Q: The starting design is a 68-residue minibinder against a Roadblock/LAMTOR2 domain-containing protein from Gammaproteobacteria.

Target: MKLAALMPPLEALYASSDEILLVMLISNDGLPIVHVGEGLDYDEQSTLFFEMKRACDRVLEGLSLGHSEELFIRCREGCICIWPVKDMVFACLARPSINSQQMQMRVWKTLSQLNSRD

Starting design: MTEKEKAEVAAKMAKKASKMTAKELKAKTFEFQRKFHKAKREGEKSEARNEVLFNTARITYFQAIGLS

How does it sit?

A: All structures and outcomes here are computed rather than measured, so real binding may differ. The binder's second and third helices form most of the interface. Its T29, F30, F54, R58, Y61 and F62 gather around the target's hydrophobic L31, P32 and I33. Binder K26, H37 and K40 meet acidic side chains, and the tail lies against target M1. This design is the first reference, the best so far against which a candidate is compared.

Q: Binder K40, in helix 2, forms a salt bridge with target D41. What does K40I do?

A: Predicted binding is reduced, and the candidate cannot be placed reliably. Isoleucine has no charge to offer D41, which probably explains the loss.

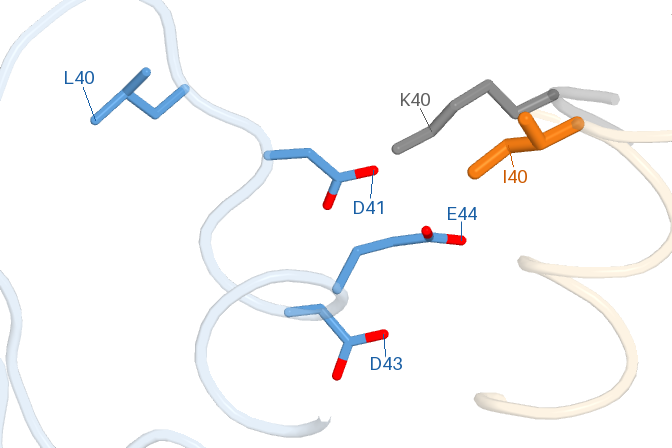
K40I near target L40, D41, D43 and E44, with the old side chain gray, the new one orange and target residues blue. These views use one predicted model apiece and draw its polar contacts as dashes; the discussion ignores those that don't recur across predictions.

Q: What about N55R, at a helix 3 position with no steady target contact?

A: Predicted affinity decreases sharply, leaving the placement uncertain. Arginine may be too long here or bring an unsuitable charge, but the contacts do not explain it.

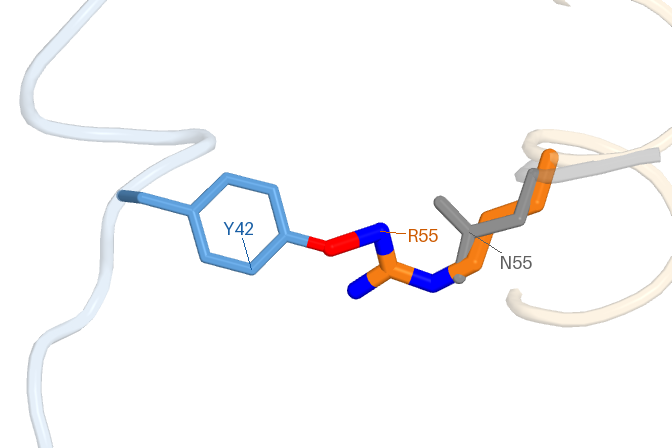
N55R beside target Y42.

Q: Binder F30, in helix 2, rests on target L31. How does F30M fare?

A: Predicted binding is essentially unchanged. Methionine also lies against L31, suggesting that a flexible hydrophobic chain can stand in for the ring. The reference keeps F30.

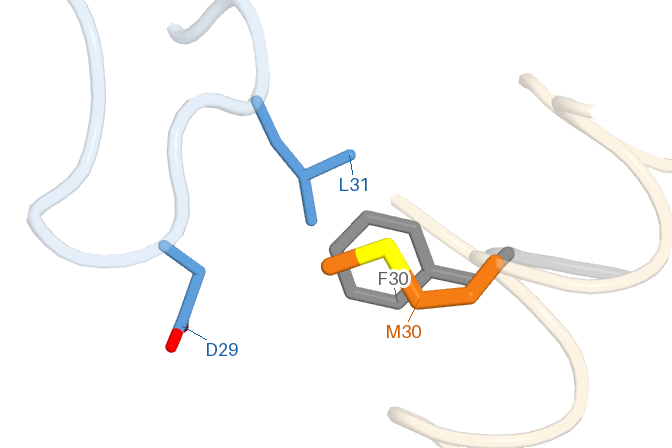
F30M with target D29 and L31.

Q: In helix 3, binder F62 nestles against target S27, L31, P32 and I33. What happens with F62D?

A: This candidate is expected to be a much weaker binder, with no dependable bound arrangement. A short, charged aspartate is probably a poor cover for that largely nonpolar patch.

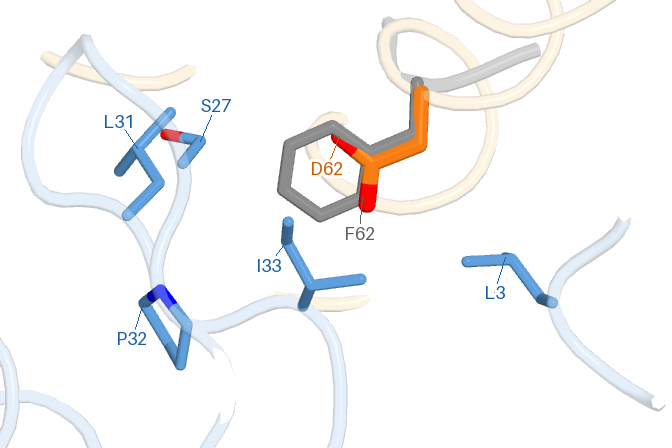
F62D laid onto the reference pose, with target L3, S27, L31, P32 and I33.

Q: Its neighbour Y61 hydrogen-bonds to target D29 and leans on L31. And Y61R?

A: The edit is predicted to impair binding severely, and its contacts are uncertain. Arginine could in principle pair with D29, so tyrosine's particular geometry, a hydroxyl on a rigid ring, may matter more than charge.

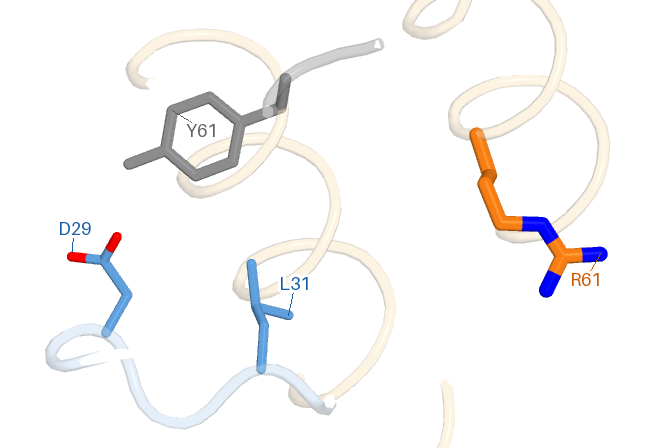
Y61R laid onto the reference pose, with target D29 and L31.

Q: The binder's terminal S68 shares a backbone hydrogen bond with target M1. What comes of S68T?

A: Predicted affinity stays about level, and S68 is retained. Threonine only grazes target M1 and L3. Binder G66 also loses its backbone bond to M1, while Y61 settles against target D29. The tail's exact bonding may matter little.

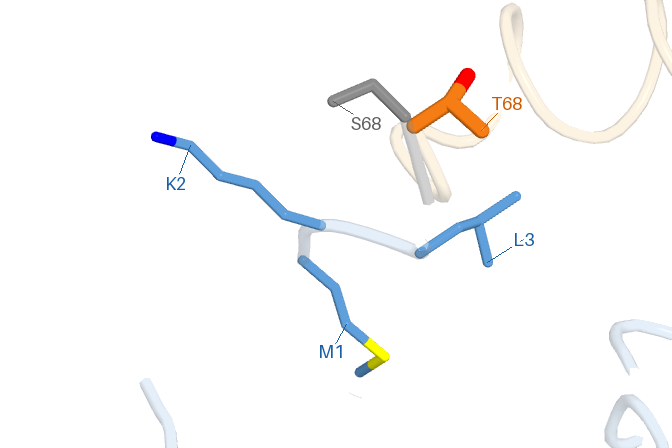
S68T with target M1, K2 and L3.

Q: Binder H37, in helix 2, hydrogen-bonds to target D43 and touches both D43 and E44. How does H37Y compare?

A: It is inferior by the score and has no clear placement. The larger, neutral ring may be unable to reproduce histidine's bond to D43.

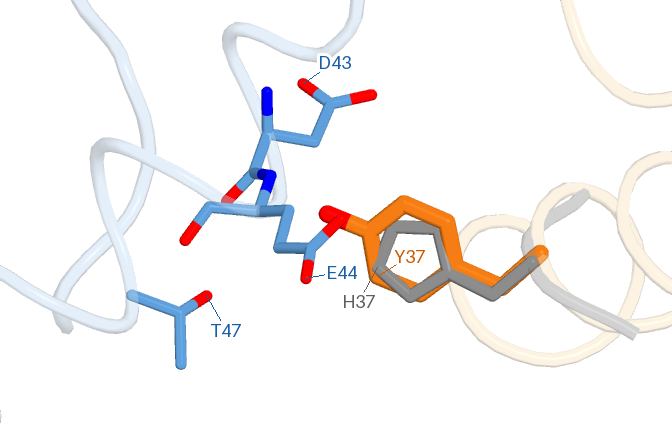
H37Y with target D43, E44 and T47.

Q: Binder R58 reaches from helix 3 to lie on target P32 and hydrogen-bond to its backbone. What does R58V do?

A: Predicted binding is greatly reduced, with no trustworthy pose. The likely cause is that valine lacks both the reach and a side-chain donor for the backbone carbonyl.

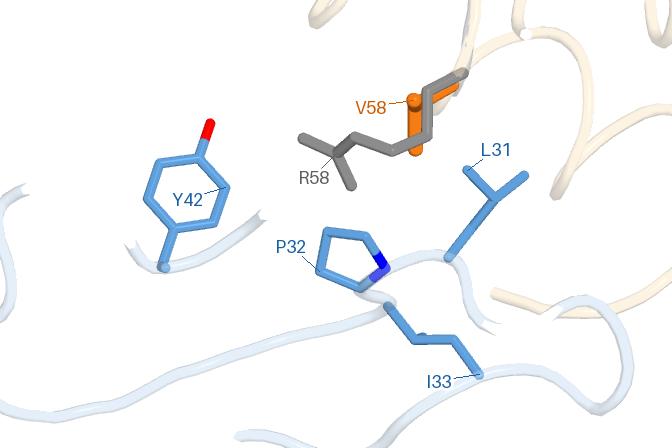
R58V laid onto the reference pose, with target L31, P32, I33 and Y42.

Q: Back at binder K40, the partner of target D41, what about K40Y?

A: A far weaker binder is expected, and its position is unresolved. Tyrosine and isoleucine differ in shape but both remove the positive charge, which this acidic stretch seems to favor.

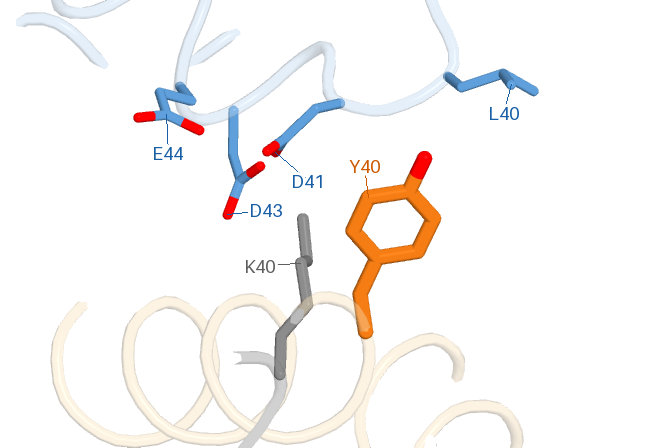
K40Y with target L40, D41, D43 and E44.

Q: F62W changes the binder ring that covers target S27, L31, P32 and I33. What follows?

A: Predicted affinity decreases steeply, and no reliable contacts emerge. Tryptophan is aromatic too, but may be too bulky. Together with F62D, this suggests that both fit and nonpolar character count.

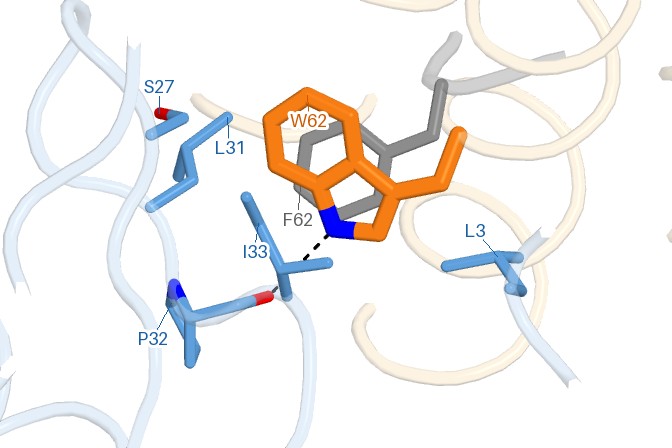
F62W with target L3, S27, L31, P32 and I33.

Q: And N55E, where the binder's asparagine has no regular partner?

A: Predicted binding is about unchanged, so N55 stays. Glutamate gains a hydrogen bond to target Y42, perhaps offset by the cost of shedding water. The position appears to tolerate an acid much better than arginine.

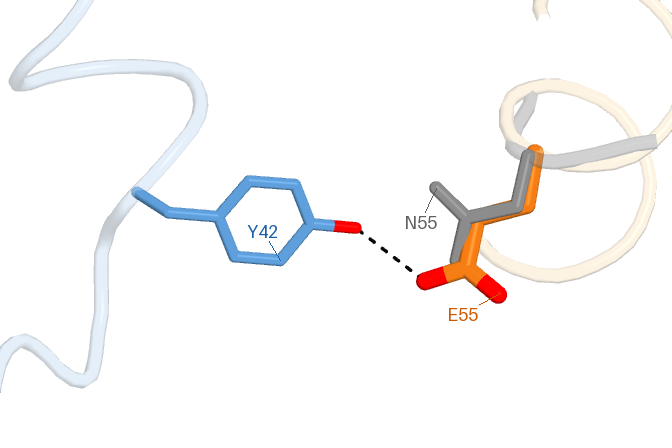
N55E beside target Y42.

Q: The binder's own E44 sits in a loop, without lasting target contact. What does E44K do?

A: Predicted binding is improved, and this candidate becomes the reference. K44 makes no steady contact either, so direct interactions do not explain the gain. Reversing the charge may help at a distance, given the acidic target site.

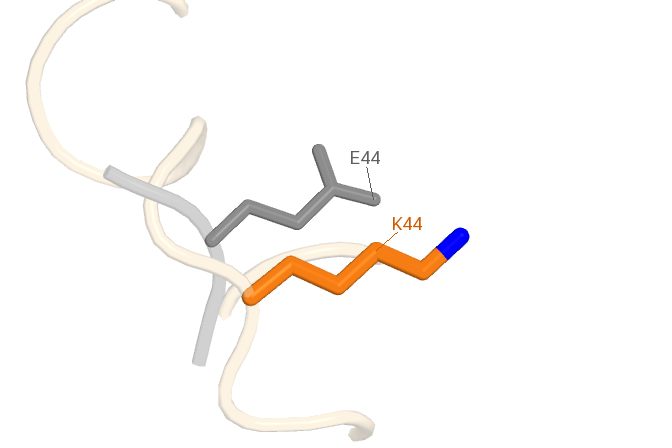
E44K on the binder, with no target residue close enough to be drawn.

Q: Binder F54, in helix 3, touches target L31, P32 and D43. What happens when F54Y joins E44K?

A: Predicted affinity increases, making E44K/F54Y the reference. Y54 still lies against D43 and now hydrogen-bonds to it, but leaves L31 and P32. Binder Q33 also meets D43. Meanwhile, binder F36 loses contact with target D43, H37 with target E44, and K40 its salt bridge to target D41. The added hydroxyl plausibly suits the carboxylate well enough to outweigh those losses.

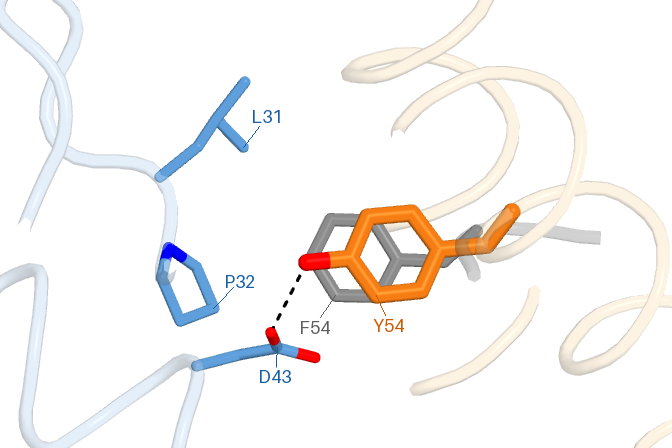
F54Y with target L31, P32 and D43.

Q: In this reference, binder F62 covers target L31, P32 and I33. How does F62A fare?

A: It is far inferior by the score, without a credible bound arrangement. Alanine probably leaves the patch uncovered. Small, charged and larger replacements all point to a close fit for phenylalanine.

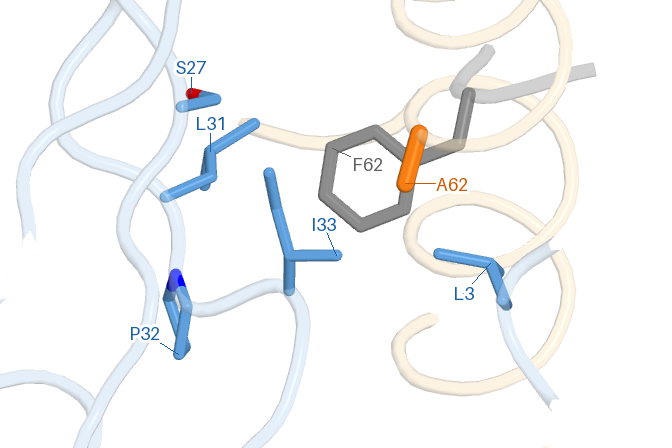
F62A with target L3, S27, L31, P32 and I33.

Q: Binder H37 still touches target D43 and hydrogen-bonds to it. What about H37R?

A: This edit is predicted to improve binding and joins the reference. R37 forms a salt bridge with D43 and hydrogen-bonds to its backbone and to target T47. Binder Q33 gains a hydrogen bond to D43, F36 touches D43 again, and K40 recovers its bridge to target D41. Unlike tyrosine, arginine offers a positive charge and several donors, which likely suit this acidic helix.

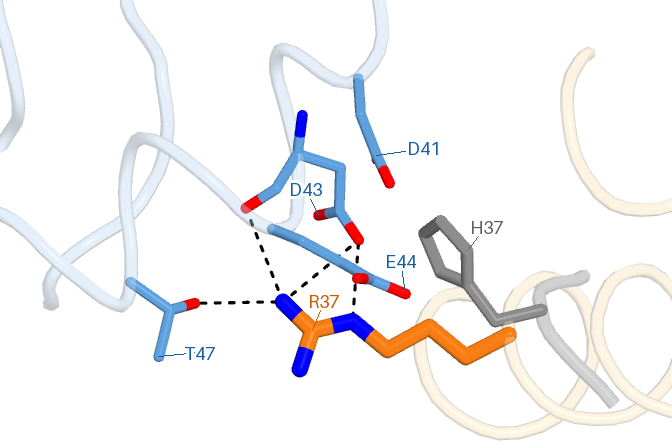
H37R with target D41, D43, E44 and T47.

Q: Binder Q33, in helix 2, now rests on target D43 and hydrogen-bonds to it. What does Q33R do?

A: Predicted affinity hardly moves, so Q33 remains. R33 still touches D43 but hydrogen-bonds to target T47 instead, and binder G66 loses its backbone bond to target M1. With R37 already paired to D43, another positive charge may add little.

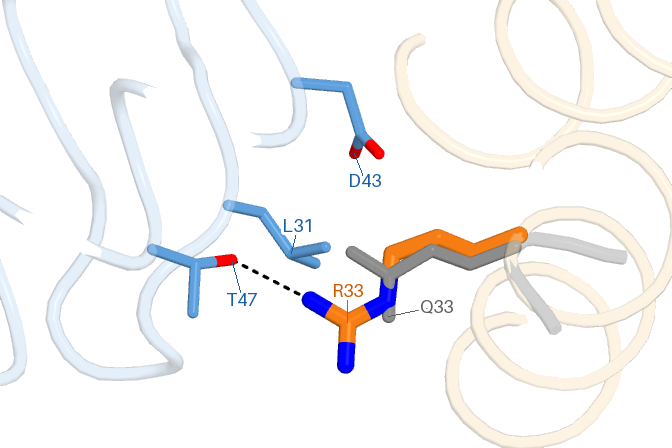
Q33R with target L31, D43 and T47.

Q: Which design is best overall?

A: The one carrying H37R/E44K/F54Y. It is expected to be a much stronger binder than the start, and its interface is confidently predicted.

Final design: MTEKEKAEVAAKMAKKASKMTAKELKAKTFEFQRKFRKAKREGKKSEARNEVLYNTARITYFQAIGLS

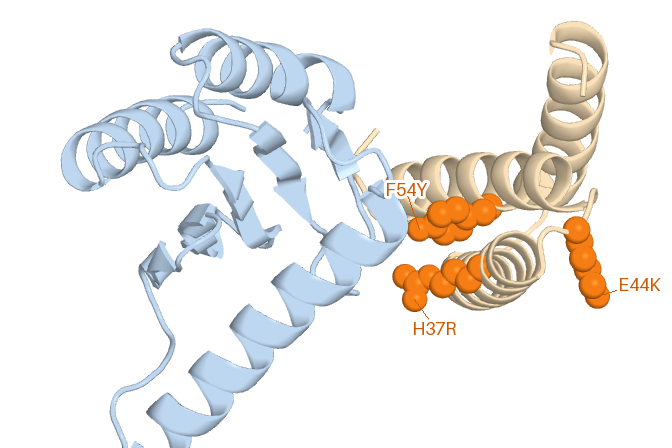
The final complex, with the target pale blue, the binder pale orange and the side chains changed by H37R/E44K/F54Y as orange spheres.

Q: What does this target want from a binder?

A: The predictions favor a closely fitted cover over target L31, P32 and I33. On the binder, that means phenylalanine at 62, tyrosine at 61 to reach target D29, and arginine at 58 to bond to the P32 backbone. Position 30 accepts phenylalanine or methionine.

Around target D41, D43 and E44, they favor donors and positive charge: binder arginine at 37, lysine at 40 and tyrosine at 54, with lysine at 44 possibly helping from farther away.

They argue against shrinking, enlarging or charging F62, removing the charge at 40, and placing tyrosine at 37 or valine at 58. Positive charge also needs the right location: arginine improves predicted binding at 37, leaves it about unchanged at 33, and greatly reduces it at 55 and 61.